Interviewer: A tryptophan sits on one helix of this target, amid a stretch of greasy side chains. The protein is a DUF4376 domain-containing protein from Betaproteobacteria, possibly just one domain of it, and the design is a 79-residue minibinder.

Target: MARIQNGIVVEMLTADPFPPFNPALTWVECDSTVQVGDIYDGTNFSAPTVTLAAAQSSQIGIIVAAYQSAISTPVSFTTAGGVTKTFQADSNSQDLLVTAVAGYNAQKAVPTGFYWKSADNTQVPFTLADLNGLSAAMLAQGWTAFQHLTTLKAQVAAATTVAAVQAIVW

Starting binder: DEEEWAWEEASEGSESLLEFLLKILMEFFKMADAIMKAKEKKDDDGEGHGDDDDDFDDMEEFLQWLLRFFEAYLSGIYQ

Predicted complex (target, then binder):
Amino acid sequence: MARIQNGIVVEMLTADPFPPFNPALTWVECDSTVQVGDIYDGTNFSAPTVTLAAAQSSQIGIIVAAYQSAISTPVSFTTAGGVTKTFQADSNSQDLLVTAVAGYNAQKAVPTGFYWKSADNTQVPFTLADLNGLSAAMLAQGWTAFQHLTTLKAQVAAATTVAAVQAIVW
Amino acid sequence: DEEEWAWEEASEGSESLLEFLLKILMEFFKMADAIMKAKEKKDDDGEGHGDDDDDFDDMEEFLQWLLRFFEAYLSGIYQ
Repeated sequence: MARIQNGIVVEMLTADPFPPFNPALTWVECDSTVQVGDIYDGTNFSAPTVTLAAAQSSQIGIIVAAYQSAISTPVSFTTAGGVTKTFQADSNSQDLLVTAVAGYNAQKAVPTGFYWKSADNTQVPFTLADLNGLSAAMLAQGWTAFQHLTTLKAQVAAATTVAAVQAIVW
Repeated sequence: DEEEWAWEEASEGSESLLEFLLKILMEFFKMADAIMKAKEKKDDDGEGHGDDDDDFDDMEEFLQWLLRFFEAYLSGIYQ
């Protein structure tokens, strides 16, 4: 026996004999495949469906998480001296870089022997132009990621079916 | 292709960092304006609310992120 409220199975009871119940409640005979949360249309039980709005909200969360990861992804950068390495671009690495940019652009030079560490801990010789170039590489990555985020969010908002929403991936 | 052009300039040196920052900022505000105009035309009375706030939160967060690089660079050259 399944108790129905607003077309939804809200309670299951398997008693023999079936106890007295409030006659204002709706109880429907069902087999053992029926579960709480199933939909009852007045004749048939079926599995619950995800609403379009719920699917859109869930998909936006997935896309936003991917965006946050993309804006912090380590960047490939080639110095003026011709050294190509991957550099960390997480929030702490960005803070260090913007601090160095501010300080050394104010001095219009970096110290003799100045270096920046790549993601593999290699000390890479860096000029002031290299600090600015690495900053530009991180900005380009973040801008590209933000544009992609905006595009996918617009696609999710425009989609008219759950299947279409769930197909919109990073 | 403006994005391809911006990429090439960003890779070429320190003087282009400010130009690149300004170009991103200009493109960001063009995109933000387009989003705001689209939402005004889709005005849903009685529904305007939290779901729309996600777009504005993302724009504000990106702008703050972009401005960190602006402030660092400008504080360096205007000391």

How do they meet?

Designer: All structures and binding effects here are model predictions, not experimental findings. That tryptophan is the target's W143, near L139 and F146. Two binder helices cover this patch, and the second also reaches the target's D95, V98 and K153.

Interviewer: The first step mutates the binder with F20->Q and Y73->L. What happens?

Designer: Predicted binding is essentially unchanged, so the starting design remains the parent. On the first helix, F20 lies against the target's A136, L139 and A140, whereas glutamine keeps only A136 and hydrogen-bonds to its backbone. On the second, leucine hardly reaches V101 and N105, which Y73 touches. The new bond may offset the lost packing.

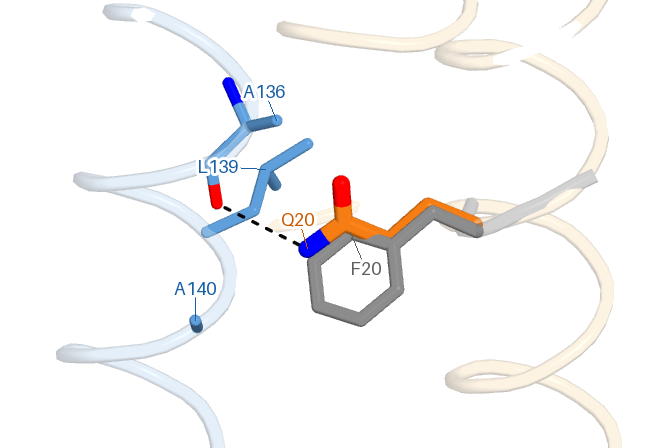
F20->Q beside the target's A136, L139 and A140, with the old side chain gray, the new one orange and target residues blue. Only one of the repeated predictions is pictured each time, with dashes for its possible hydrogen bonds; the text counts only contacts that most of the models share.

Interviewer: What about M31->F with L66->Q?

Designer: The predicted effect is negative. In the first helix, phenylalanine keeps M31's contacts with the target's F146 and T150 but trades Q147 for W143. Q66 brings a polar group against the greasy L139, and the binder's D54 loses its backbone hydrogen bond to K153. Either the rigid ring or the misplaced amide could be responsible.

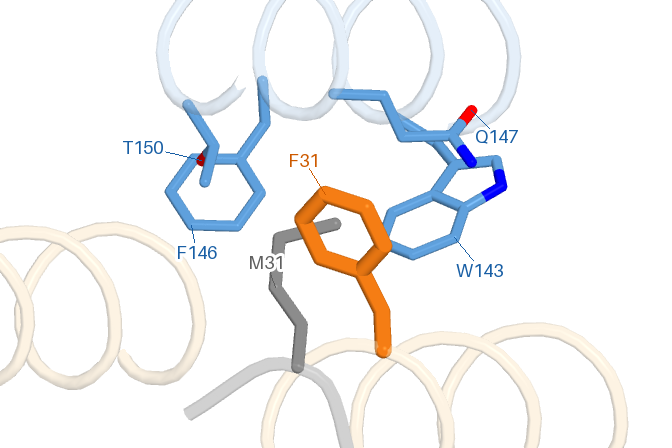
M31->F with the target's W143, F146, Q147 and T150.

Interviewer: And L17->V with D44->P?

Designer: This pair is predicted to bind more tightly and becomes the parent. L17 touches the target's N132, S135 and A136, while valine touches only N132. The binder's Y73 now rests against N132 and hydrogen-bonds to it, so the shorter side chain may make room for the tyrosine. P44 lies in a loop with no lasting target contact and might stiffen it. The credit can't be divided.

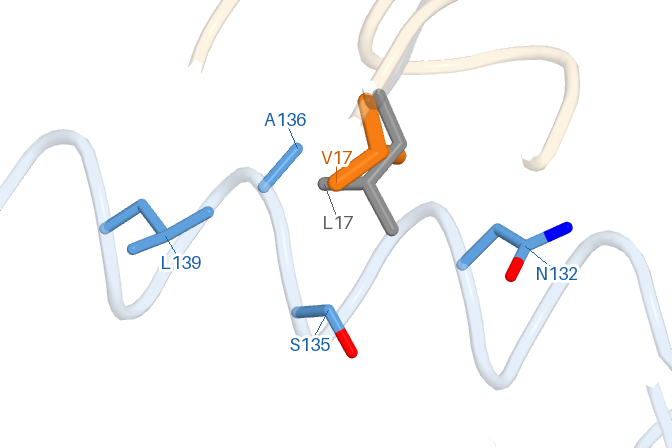
L17->V near the target's N132, S135, A136 and L139.

Interviewer: How do M59->F and A72->S fare, both in the second helix?

Designer: Predicted binding is reduced. Each keeps its partners, the target's F146 for position 59 and V98 and A102 for position 72. However, the binder's Y73 loses its packing with N132 and a hydrogen bond to S135. A hydroxyl may suit that nonpolar spot poorly, or the new ring may shift the helix.

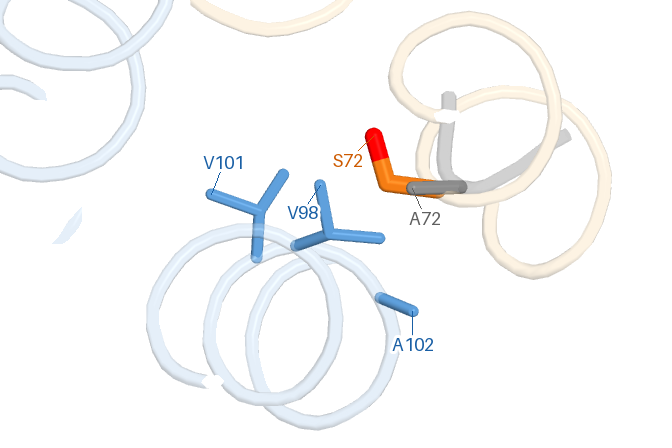
A72->S facing the target's V98, V101 and A102.

Interviewer: Suppose we take F62->L and Y73->F.

Designer: The predicted effect is strongly negative, with no reliable placement of the binder, so I can describe only the old contacts. F62 spans the target's I71, G142, W143 and F146, and leucine offers less surface. Y73 hydrogen-bonds to N132 and S135, which phenylalanine's side chain cannot do. Both losses plausibly matter.

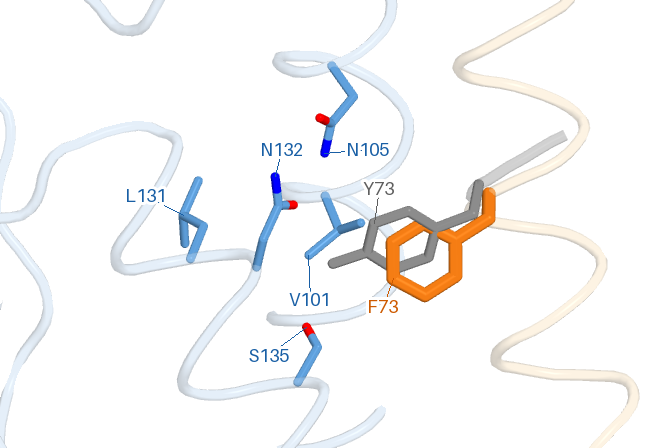
Y73->F among the target's V101, N105, L131, N132 and S135.

Interviewer: What comes of G13->E with M59->V?

Designer: The binder is predicted to bind more weakly. G13, in the first helix, only grazes the target's N132, and glutamate reaches A129, which offers no complementary charge. Valine largely gives up methionine's contact with F146. The hydrogen bond from the binder's Y73 to N132 also disappears, perhaps because glutamate disturbs that corner.

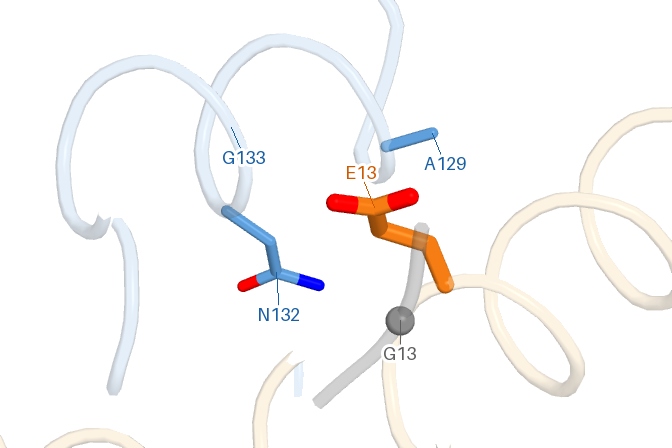
G13->E near the target's A129, N132 and G133.

Interviewer: Then I24->S with S75->I?

Designer: Predicted binding is sharply reduced, and no dependable complex emerges. The binder's I24 rests on the target's W143, and serine would leave that ring with a small, polar neighbor. S75 just brushes A102, where isoleucine adds bulk. I suspect the lost hydrophobic cover, but can't separate the two.

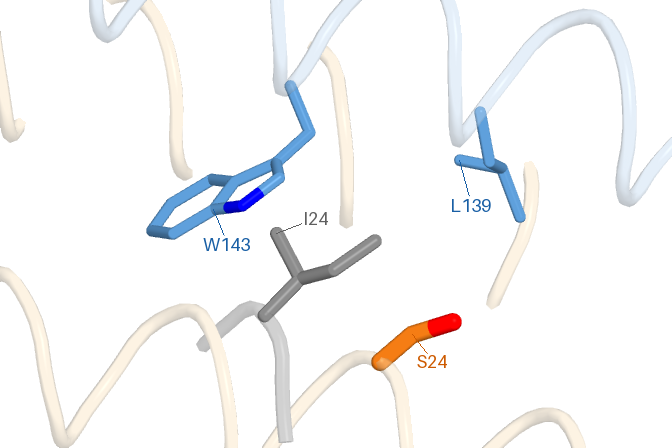
I24->S beside the target's L139 and W143.

Interviewer: What does M59->V do when paired with Q79->N?

Designer: The predicted effect is strongly negative. Valine again scarcely reaches the target's F146, while asparagine at the binder's tail keeps the contact with A106. Elsewhere, the binder's F20 loses L139 and Y73 loses its hydrogen bond to N132. That bond goes in both steps containing M59->V, so the valine may contribute, though the contacts don't explain why this drop is larger.

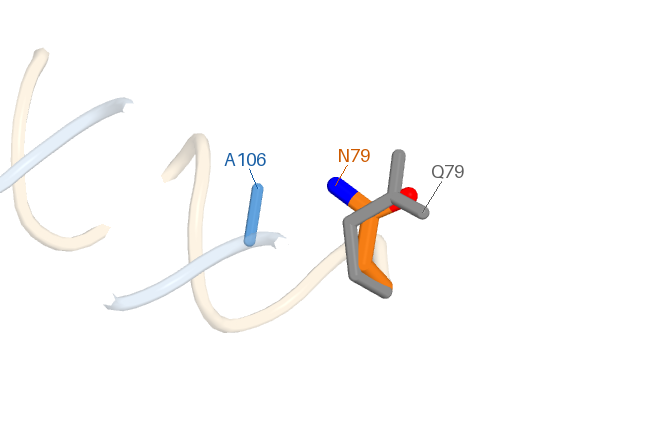
Q79->N next to the target's A106.

Interviewer: How about I24->V and F28->M, a turn apart on the first helix?

Designer: The design is predicted to bind much more weakly. Both still touch the target's W143, but position 28 loses F146. The binder's L21 also leaves L139, and the salt bridge from D55 to K153 breaks. Trimming two neighbors together may loosen the fit around the tryptophan.

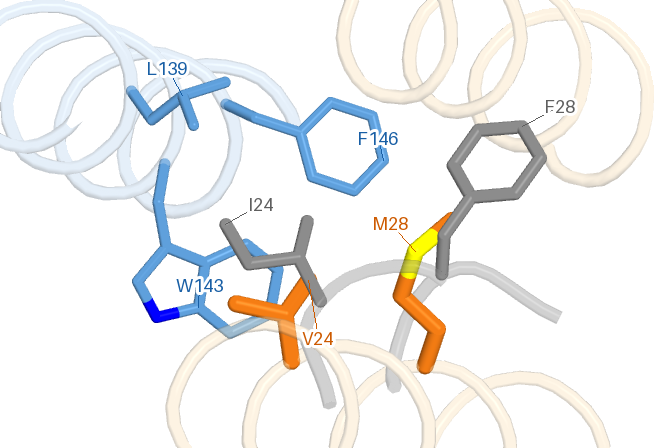
F28->M and I24->V against the target's L139, W143 and F146.

Interviewer: And I24->L with Q79->I?

Designer: Predicted binding is reduced. Leucine keeps the target's W143 and adds L139, I79 still touches A106, and the binder's W65 loses its packing against Q94. These contacts don't readily explain the decline. Since serine, valine and leucine all accompany losses, isoleucine's shape may suit position 24, although none appears alone.

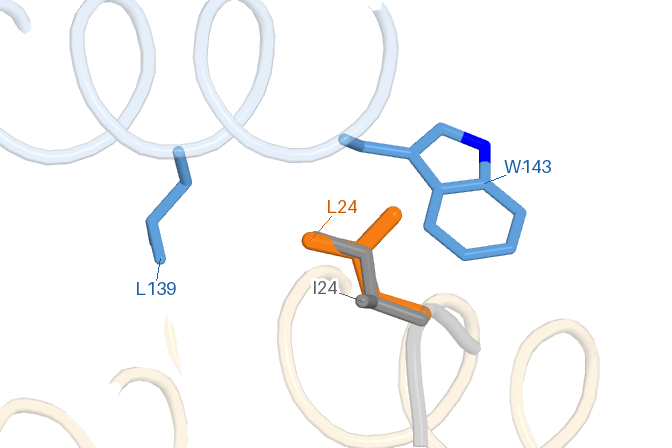
I24->L with the target's L139 and W143.

Interviewer: What follows from E27->R and M59->N?

Designer: A large negative predicted effect, with the binder's position left uncertain. In the parent, E27 lies along the target's W143 and M59 meets F146. Arginine can stack on tryptophan, but it reverses the charge, and asparagine puts a short polar group where a flexible hydrophobic one fits. Either could unsettle this patch.

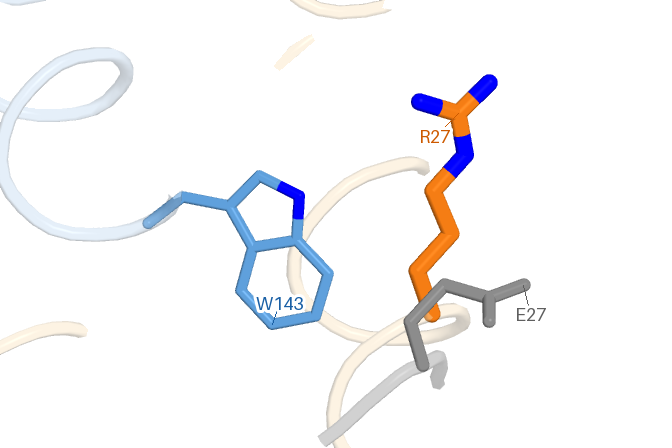
E27->R beside the target's W143.

Interviewer: Take F62->Q with G76->S.

Designer: Again predicted binding is greatly reduced, without a trustworthy arrangement of the chains. G76 only skims the target's N105 and A106, where serine could crowd the approach. Glutamine removes the ring lying across I71, G142, W143 and F146. Both replacements of F62 accompany a collapse, which suggests that the opening beside the glycine wants a broad aromatic group.

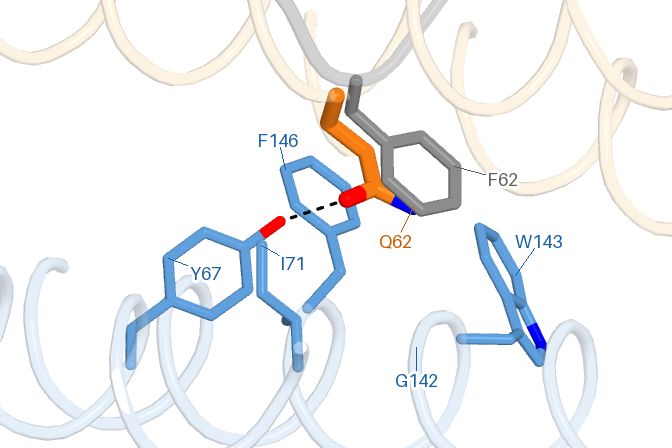
F62->Q among the target's Y67, I71, G142, W143 and F146.

Interviewer: What happens with F28->V and F69->N?

Designer: Predicted binding is about the same, and the parent stays. Valine barely reaches the target's W143 and F146. On the second helix, asparagine gives up F69's contacts with S135 and L139, keeps V98 and hydrogen-bonds to Q94. The binder's I24 gains L139, and R68 gains a hydrogen bond to S91, which may compensate. So F28 looks replaceable in some settings, and its loss alone may not explain the earlier drop with methionine.

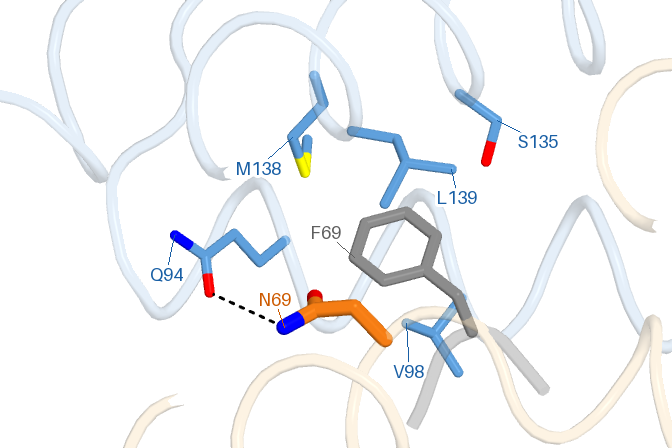
F69->N near the target's Q94, V98, S135, M138 and L139.

Interviewer: And S14->A with R68->K?

Designer: The predicted effect is positive, making this the new parent. S14 hardly touches the target's N105 and N132, whereas alanine, which also favors a helix, settles against N105. Lysine keeps arginine's salt bridge to D95, drops its hydrogen bond to Q94 and lays its carbon chain against V98. The binder's G76 regains a backbone hydrogen bond with A106. Together they seem to seat this end more closely.

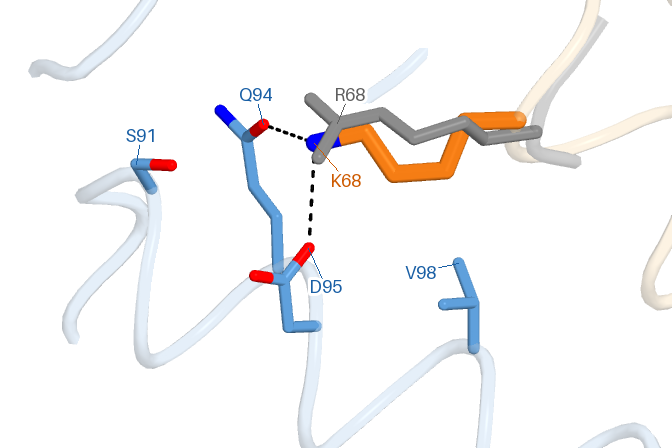
R68->K with the target's S91, Q94, D95 and V98.

Interviewer: On that parent, what do G13->E and Y73->L do?

Designer: They give a design predicted to bind far more weakly. Glutamate again reaches the target's A129. Leucine keeps V101 but loses the tyrosine's hydrogen bonds to N132 and S135, and the binder's G76 loses its bond with A106. Y73->L is also in the neutral first step, but there the tyrosine lacks those bonds. Its value probably depends on its surroundings, though G13->E may share the blame.

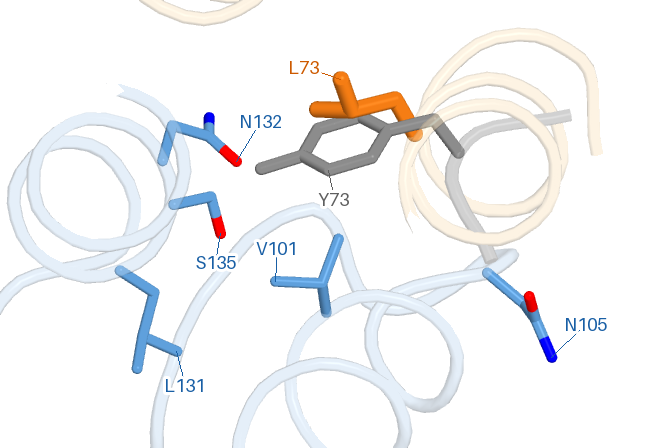
Y73->L among the target's V101, N105, L131, N132 and S135.

Interviewer: What about E47->K and D54->S?

Designer: Predicted binding is effectively unchanged, so neither is kept. Position 47 sits in the loop without a stable target contact. On the second helix, serine preserves the backbone hydrogen bond to the target's K153 and adds another. With the binder's D55 and D58 supplying salt bridges there, a charge at 54 seems dispensable.

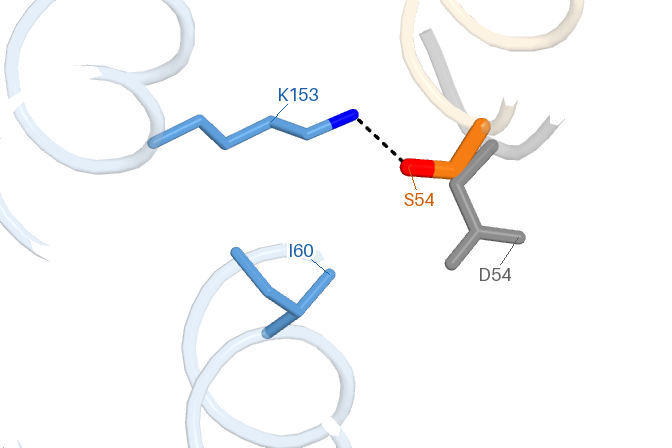
D54->S near the target's I60 and K153.

Interviewer: How do G13->E and M59->V fare on the current parent?

Designer: The predicted effect is negative, as before. Glutamate touches the target's A129, and the binder's Y73 loses both its packing and its hydrogen bond with N132. A72 shifts from V98 toward V101, A102 and N105. Here even M59 only grazes F146, so lost packing at 59 is an unlikely explanation, and disturbance around Y73 fits better.

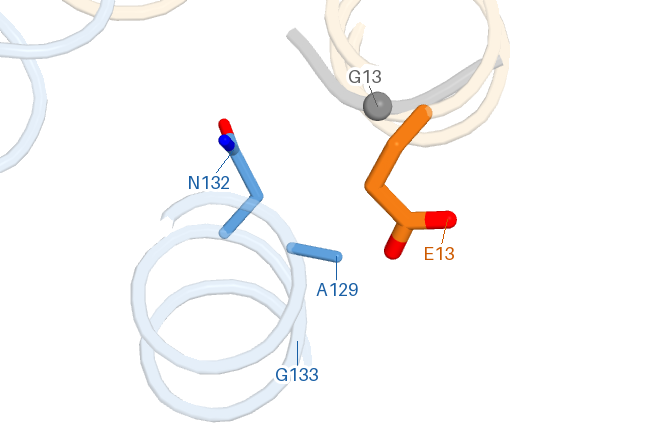
G13->E beside the target's A129, N132 and G133.

Interviewer: Which design comes out best overall?

Designer: The one carrying L17->V, D44->P, S14->A and R68->K. It is predicted to bind much more tightly than the start, with a confidently modelled interface.

Final binder: DEEEWAWEEASEGAESVLEFLLKILMEFFKMADAIMKAKEKKDPDGEGHGDDDDDFDDMEEFLQWLLKFFEAYLSGIYQ

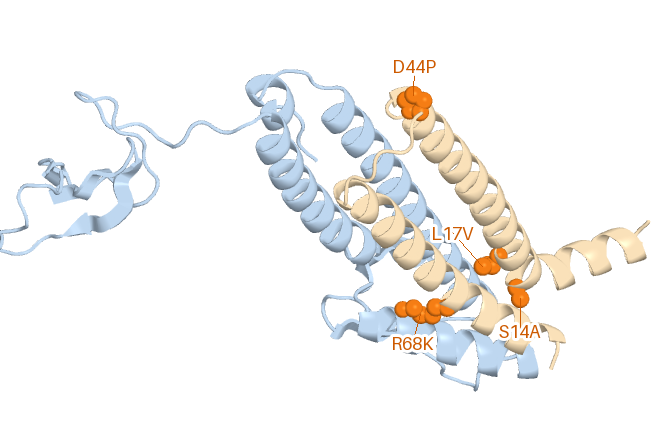
The whole final complex, with the target pale blue, the binder pale orange and side chains that differ from the start as orange spheres.

Interviewer: So what does this target want from a binder?

Designer: The predictions favor hydrophobic cover over the target's L139, W143 and F146, with an aromatic ring at binder position 62, isoleucine at 24 and methionine at 31 and 59, supported by W65. Around that core, they favor acidic residues at 55 and 58 for the target's K153, lysine at 68 for D95, and tyrosine at 73 to hydrogen-bond with N132 and S135. Small residues at 13, 14, 17, 72 and 76 appear to suit that end of the interface.

Positions 20, 28, 54 and 69 look more forgiving. The predictions argue against shrinking the side chains at 24, 59 or 62 or making them polar, placing glutamate at 13, or removing the hydroxyl at 73 once it has partners. Because the mutations come in pairs, each single-position preference remains an inference.